A nanobody against pyridoxamine 5'-phosphate oxidase

The target is a protein annotated as pyridoxamine 5'-phosphate oxidase, from a Deltaproteobacteria bacterium, and the sequence used may be one domain of it. The binder is a nanobody (VHH), numbered sequentially along its chain rather than by an antibody scheme.

Target sequence: MDLEQYFKDANGFGVLSTADETGKVNAAIYSKPHMIDGYACFIMNKKLSKQNLDKNPYAHFLFMEKGEGYKGLRISLEKVKEVQDEELIASLSRRKEASMMKKENSSQYLVSFKIIKVVELIGNKEVKI

Starting nanobody: QVQLVESGGGLVQAGGSLRLSCAVSGRLSINVRLGWFRQAPGKEREFVATISGVFGETLYADSVKGRFTISRDTAKNMVFLQMNSLKIEDTALYYCAVARSTSYGKPVPVDQVLYWGQGTQVTVSS

Predicted complex (target, then binder):
Amino acid sequence: MDLEQYFKDANGFGVLSTADETGKVNAAIYSKPHMIDGYACFIMNKKLSKQNLDKNPYAHFLFMEKGEGYKGLRISLEKVKEVQDEELIASLSRRKEASMMKKENSSQYLVSFKIIKVVELIGNKEVKI
Amino acid sequence: QVQLVESGGGLVQAGGSLRLSCAVSGRLSINVRLGWFRQAPGKEREFVATISGVFGETLYADSVKGRFTISRDTAKNMVFLQMNSLKIEDTALYYCAVARSTSYGKPVPVDQVLYWGQGTQVTVSS
Repeated sequence: MDLEQYFKDANGFGVLSTADETGKVNAAIYSKPHMIDGYACFIMNKKLSKQNLDKNPYAHFLFMEKGEGYKGLRISLEKVKEVQDEELIASLSRRKEASMMKKENSSQYLVSFKIIKVVELIGNKEVKI
Repeated sequence: QVQLVESGGGLVQAGGSLRLSCAVSGRLSINVRLGWFRQAPGKEREFVATISGVFGETLYADSVKGRFTISRDTAKNMVFLQMNSLKIEDTALYYCAVARSTSYGKPVPVDQVLYWGQGTQVTVSS
């Protein structure tokens, strides 16, 4: 499966799960990842998910496609890098919105993950990538 | 739709240097690696080096580490292979390639290549 094409085409809801160093779990809504240089990349603000990843690099992305049948993917992730490249982040963002005006205190990070394993949303069948 | 044109091959003495260039035309995905493969007479095409398209992460075959350097000029859409300390065993047809990203830190398999150049000959003499 080509994950870049999959996420380009698919519409749905995404949940990124993270944990602190003691295993306390958090789950948050995230848009589909950007596939860059073989990484799954998310634009993240400095909130609990990002704070967890500073101390525990493992994450899980659950993506459920819109429509019937509970189709989608679950993706096991390991953080490998993060950058604050404002130009790169802007180039990846959706079309500029009024709310996207420059904010000095809005720290955004492009967080890049190695993909460990991909399974179907239901049934745990491994998906080859 | 994507075209790759290599240049810079030639005849060189062992211990010498060459710089290969690859002009890339067309639109590339941000989820690719660019690089070089080579094929010696009677052998299978083998991985030499790649560089990732956005973060510039490099990977080298063990046989060329420390001697070859891959680089990119993103403004000119060019990929380069600086080959130093050349050995007779480096004699091959060198191909520029664009490939899907694969397992991190591992050589890119030939079947992951999306686009090939026509190749440029490098011949190393004693």

The site centres on a short loop of the target, Asp37 and Gly38, flanked by the strand residues Met35, Ile36 and Tyr39. Around it lie Lys81 on another strand, Leu88 in a helix, and the acidic Asp2 and Glu4 near the N-terminus. All three of the nanobody's binding loops, the CDRs, touch this region.

Every structure and outcome here is computed, by comparing predicted interfaces, and none is measured. Each variant is made from the baseline, meaning the best design up to that point, and is judged against it.

1. The sequence containing p.Ser52Thr is predicted to bind the target more tightly. Ser52, in the nanobody's CDR2, hydrogen-bonds to the target's Asp37 and rests against it, and threonine does the same. The contacts therefore do not explain the gain. Threonine keeps the hydroxyl that suits a carboxylate, and its extra methyl group may help hold that hydroxyl in position. The mutation joins the baseline.

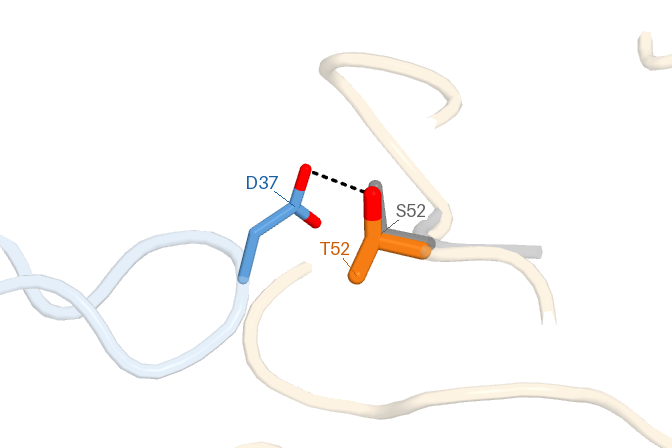
Close-up of p.Ser52Thr beside the target's Asp37, with the old side chain in gray, the new one in orange and the target in blue. Throughout, dashed lines are the polar contacts of just the one model drawn; only those that persist from model to model count as bonds in the text.

2. Following p.Phe55Leu, the modelled complex is much less stable. Phe55 in CDR2 lies against the target's Ile36, Asp37, Tyr39 and Lys81, and its backbone hydrogen-bonds to Asp37. With leucine, the nanobody cannot be placed on the target with confidence, so there are no new contacts to read. Leucine is hydrophobic too, which suggests that this patch calls for the reach and flat face of a ring. Phe55 stays.

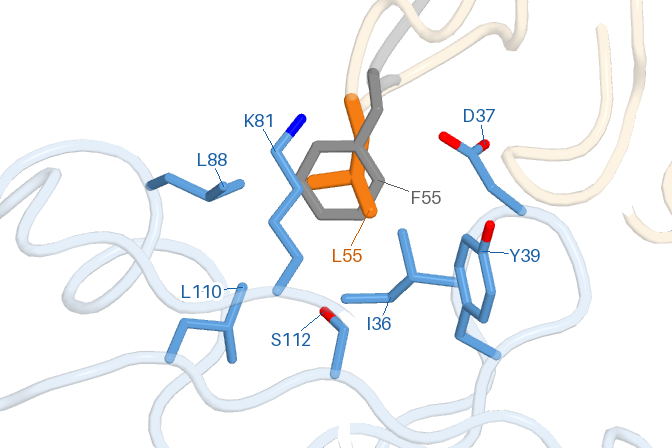
Close-up of p.Phe55Leu with the target's Ile36, Asp37, Tyr39, Lys81 and nearby residues.

3. For the p.Ile30Val + p.Ser101Arg variant, the interface is predicted to bind far worse. In the baseline, Ile30 of CDR1 leans on the target's Ile36 and makes a main-chain hydrogen bond with Asp37, while Ser101 of CDR3 touches Asp37 and bonds to its backbone. The variant has no reliable docked arrangement. Valine could shorten the reach to Ile36, and arginine could be too bulky despite its complementary charge, but the two effects cannot be separated. Neither mutation is kept.

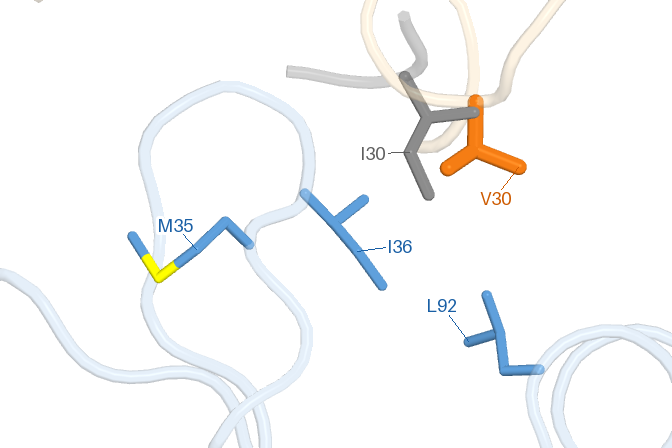
Close-up of p.Ile30Val with the target's Met35, Ile36 and Leu92.

4. Next is p.Val54Glu, and the prediction is that it sharply reduces binding. Val54 in CDR2 nestles among the target's Ile36, Asp37 and Leu88, with its backbone bonded to Asp37. The glutamate version gives no trustworthy model of the complex. A likely reason is that it puts a negative charge against greasy side chains and next to another carboxylate, where it would be both poorly solvated and repelled. The baseline keeps valine.

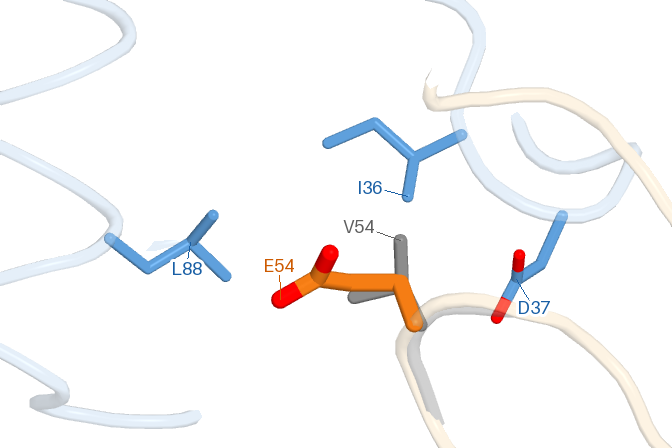
Close-up of p.Val54Glu with the target's Ile36, Asp37 and Leu88.

5. With p.Thr52Arg, computed binding is weaker than that of the baseline. Arginine still touches the target's Asp37, but the hydrogen bond that threonine makes to the side chain gives way to one with the backbone. It also extends to Tyr39, touching it and hydrogen-bonding to it. No salt bridge forms with the aspartate. The long side chain seems to overshoot a carboxylate that a short hydroxyl meets directly, and Thr52 remains.

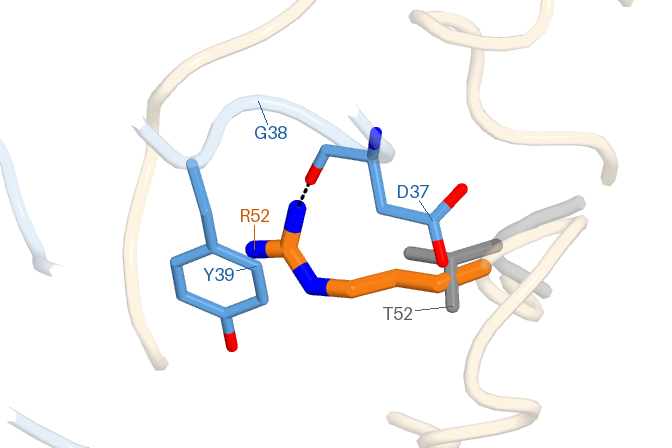
Close-up of p.Thr52Arg with the target's Asp37, Gly38 and Tyr39.

6. The p.Asn31Trp + p.Tyr104Asn variant is expected to lose much of its affinity for the target. Asn31 in CDR1 sits against the target's Met35 and hydrogen-bonds to the backbone of Gly38. Tyr104 in CDR3 covers Gly38, Tyr39 and Lys114, and bonds to the backbones of Gly38 and Ile115. After the double change, the prediction settles on no convincing complex. Tryptophan may not fit where a small amide does, and asparagine cannot span the surface that tyrosine covers, so either could be responsible. Both are dropped.

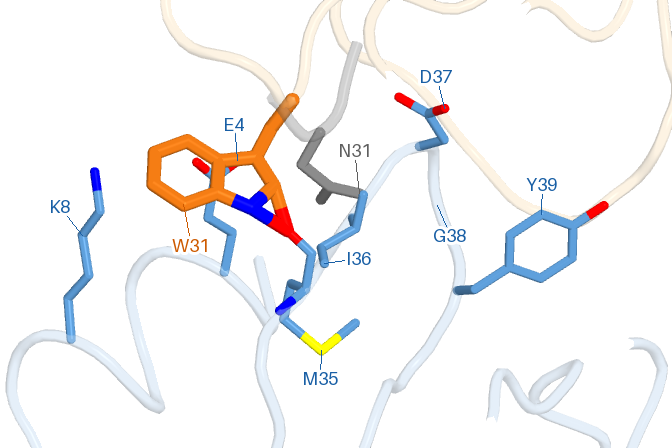
Close-up of p.Asn31Trp with the target's Glu4, Lys8 and the stretch from Met35 to Tyr39.

7. The sequence containing p.Ile30Asn binds more tightly in the prediction. Like isoleucine, asparagine at this CDR1 position leans on the target's Ile36 and keeps the main-chain hydrogen bond with Asp37. Nothing in these contacts accounts for the improvement. Perhaps the position is partly exposed, so that an amide of similar length can touch Ile36 while sitting more comfortably in water. Asn30 is carried forward alongside Thr52.

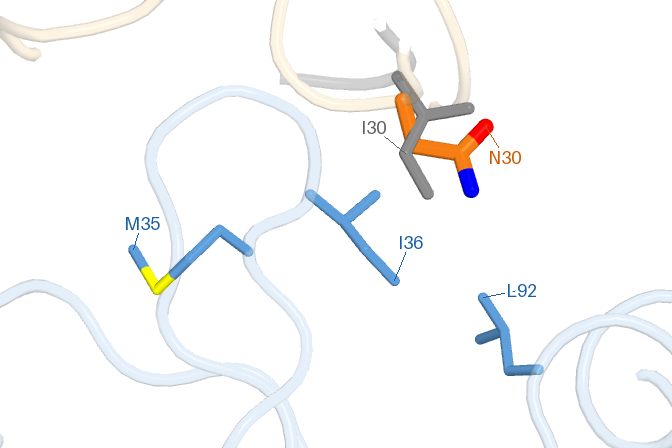
Close-up of p.Ile30Asn with the target's Met35, Ile36 and Leu92.

8. Following p.Gly53Tyr + p.Ser101Ala, the complex is predicted to be more stable. Position 53 in CDR2 keeps its backbone hydrogen bond to the target's Asp37, and the new ring adds no contact with the target. Ser101 in this baseline simply rests on Asp37, as alanine now does. Meanwhile the nanobody's Tyr104 lets go of Gly38 and Tyr39, so the contacts offer no explanation for the gain. Replacing glycine might stiffen CDR2, or alanine might shed an unused hydroxyl, but neither mutation can be credited alone. Both enter the baseline.

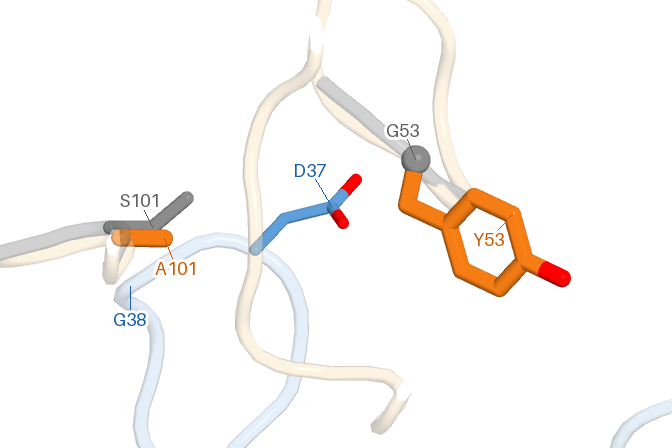
Close-up of p.Gly53Tyr + p.Ser101Ala with the target's Asp37 and Gly38.

9. For the p.Val54Leu variant, the modelled interface binds far worse. Leucine still reaches the target's Ile36 and Leu88 and preserves the backbone bond to Asp37, but it no longer sits snugly against that aspartate as valine does. The nanobody's Tyr104 picks up Tyr39 and Lys114, which does not compensate. Taken with the glutamate result, this suggests that position 54 needs a compact shape as well as a nonpolar surface. Val54 is retained.

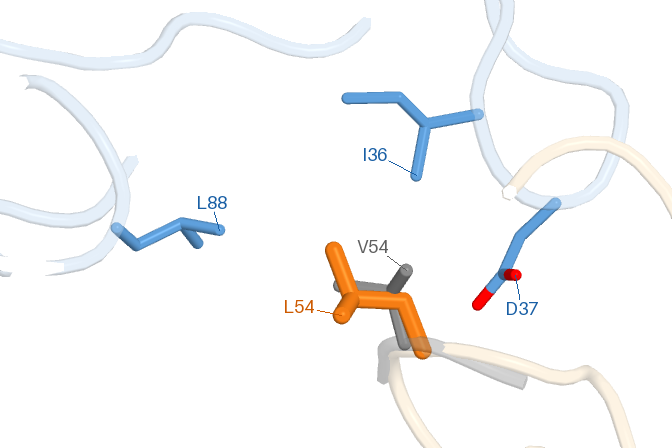
Close-up of p.Val54Leu with the target's Ile36, Asp37 and Leu88.

10. For p.Arg100Tyr + p.Thr102Ile, the predicted call is reduced binding. Arg100 in CDR3 lies against the target's Asp2 and forms a salt bridge with it, whereas tyrosine offers only a hydrogen bond. Thr102 just grazes Gly38, and isoleucine makes no lasting contact. Elsewhere, the nanobody's Ala101 and Tyr104 gain hydrogen bonds to the Gly38 backbone, and Tyr104 settles against that residue. Losing the charge pair is a plausible cause of the decline, although the double mutation leaves that unproven. The baseline is unchanged.

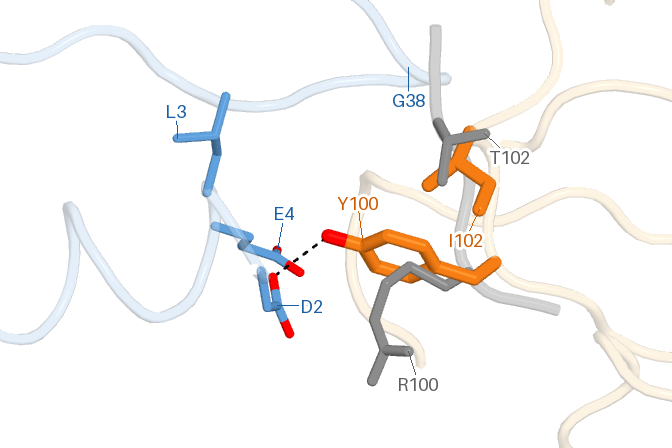
Close-up of p.Arg100Tyr + p.Thr102Ile with the target's Asp2, Leu3, Glu4 and Gly38.

11. In the case of p.Tyr104Glu, predicted binding is about on par with the baseline. By now the nanobody's Tyr104 only hydrogen-bonds to the backbone of the target's last residue, Ile129, and glutamate has no persistent partner at all. A bond to a chain end is probably worth little, which would fit the way this tyrosine changes partners from one model to another. With no clear gain, the mutation is not adopted.

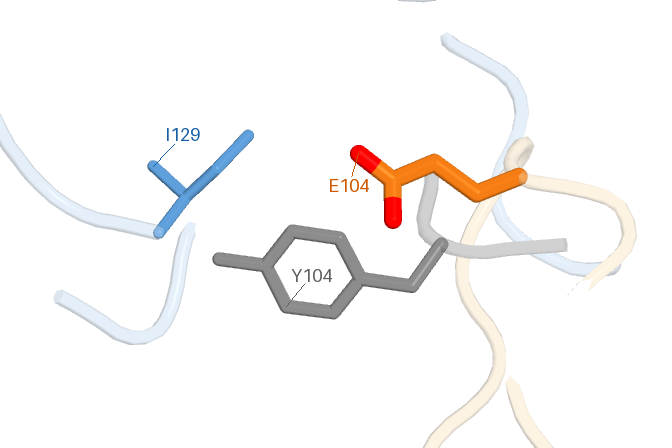
Close-up of p.Tyr104Glu with the target's Ile129.

12. The p.Glu57Leu variant is expected to lose a great deal of affinity. Glu57 in CDR2 rests on the target's Tyr39, hydrogen-bonds to it and forms a salt bridge with Lys81. Leucine keeps only the nonpolar contact with Tyr39, which the nanobody's Tyr104 now also touches. Since that packing survives, the loss most likely comes from removing the carboxylate, which can serve a phenolic hydroxyl and a lysine amine at once. Glu57 stays.

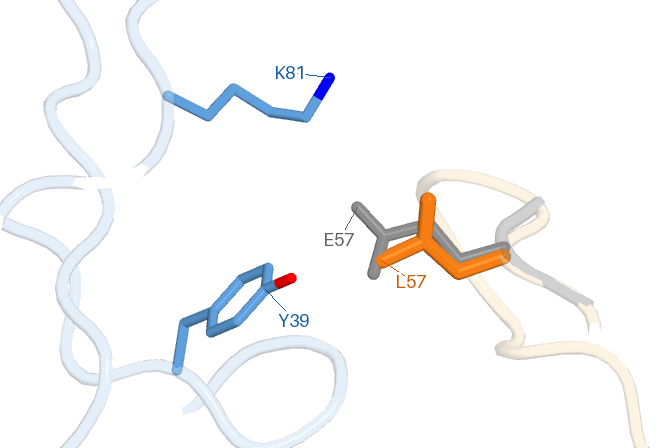
Close-up of p.Glu57Leu with the target's Tyr39 and Lys81.

13. The sequence containing p.Asn30Ser is predicted to bind more loosely. Serine keeps the main-chain bond with the target's Asp37 and adds a hydrogen bond to the backbone of Met35, but it loses touch with Ile36. In CDR3, Ala101 gains a backbone bond with Gly38 and Tyr104 meets Tyr39. Polarity alone thus seems insufficient at position 30, where the side chain probably also has to be long enough to reach Ile36. Asn30 is kept.

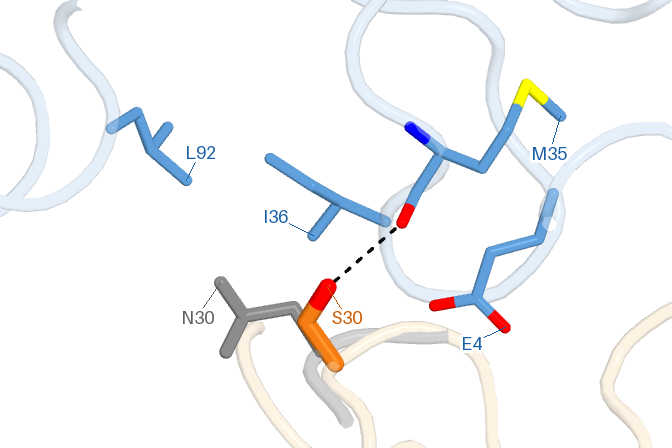
Close-up of p.Asn30Ser with the target's Glu4, Met35, Ile36 and Leu92.

14. Following p.Ala101Val, the computed complex is less stable. Alanine in CDR3 touches the target's Asp37, while valine touches both Asp37 and Gly38, and the nanobody's Tyr104 gains contact with Tyr39. The added contacts do not explain a loss. One possibility is that a branched side chain crowds the target's loop, a reading consistent with the earlier arginine variant, although that one carries a second mutation. Alanine remains.

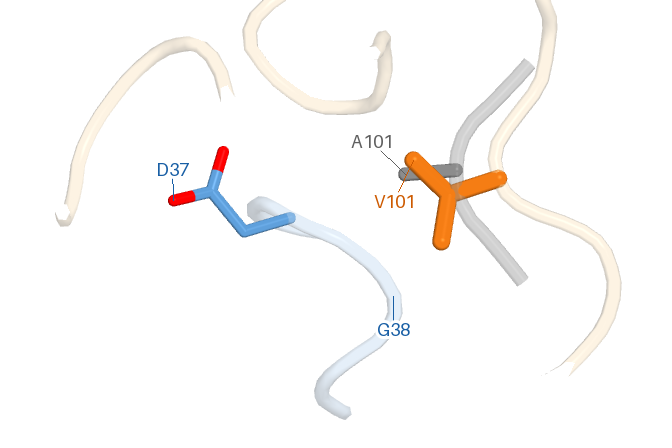
Close-up of p.Ala101Val with the target's Asp37 and Gly38.

15. For the p.Phe55Val variant, the interface is predicted to bind much worse. Valine holds the backbone hydrogen bond to the target's Asp37 but gives up all of the ring's packing on Ile36, Asp37, Tyr39 and Lys81. Other binder residues suffer too: Asn31 loses its bond to the Asp37 backbone, and Glu57 no longer rests on Tyr39. Tyr104 returns to Gly38 and Tyr39 without making up the difference. As with leucine, a smaller aliphatic group appears unable to stand in for the ring, and Phe55 is retained.

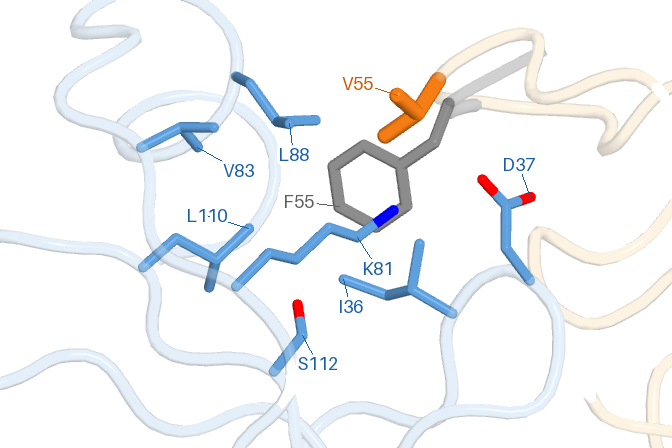
Close-up of p.Phe55Val with the target's Ile36, Asp37, Lys81 and neighbours including Val83 and Leu88.

The best design overall is variant 8, which carries p.Ile30Asn + p.Ser52Thr + p.Gly53Tyr + p.Ser101Ala relative to the start. It is predicted to bind far better than the starting nanobody, and its interface is modelled with confidence.

Final nanobody: QVQLVESGGGLVQAGGSLRLSCAVSGRLSNNVRLGWFRQAPGKEREFVATITYVFGETLYADSVKGRFTISRDTAKNMVFLQMNSLKIEDTALYYCAVARATSYGKPVPVDQVLYWGQGTQVTVSS

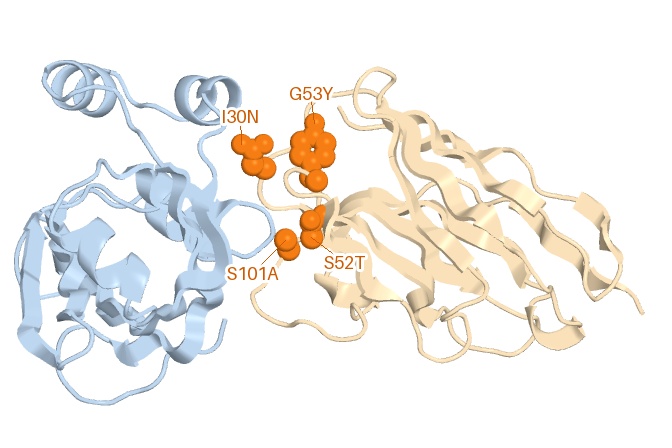
The whole final complex, with the target in pale blue, the nanobody in pale orange and the side chains that differ from the start as orange spheres.

What the predictions favor on this target is a close grip on its Asp37 loop. CDR2 carries much of it, with backbone hydrogen bonds from positions 53 to 55 and a short hydroxyl side chain at 52, where threonine does best of those tried. The positions that appear least forgiving are in the same loop: a compact valine at 54 against the target's Ile36 and Leu88, a phenylalanine ring at 55 across Ile36, Tyr39 and Lys81, and a glutamate at 57 for Tyr39 and Lys81.

In CDR1, the predictions favor asparagine at 30, polar yet able to reach Ile36, while the retained Asn31 bonds to the backbone of the target's loop and Ser29 to Glu4. In CDR3 they point to a small residue at 101 and, less certainly, to arginine at 100 opposite Asp2. Tyr53 and Ala101 are supported only as a pair, and Tyr104 appears dispensable in the final design.

The changes to avoid, on these predictions, are a long basic side chain at 52, charge or extra length at 54, a smaller aliphatic residue at 55, loss of the carboxylate at 57, a side chain as short as serine at 30, and added bulk at 101. Extra contacts are a poor guide here, since several variants gain them and are still predicted to bind worse.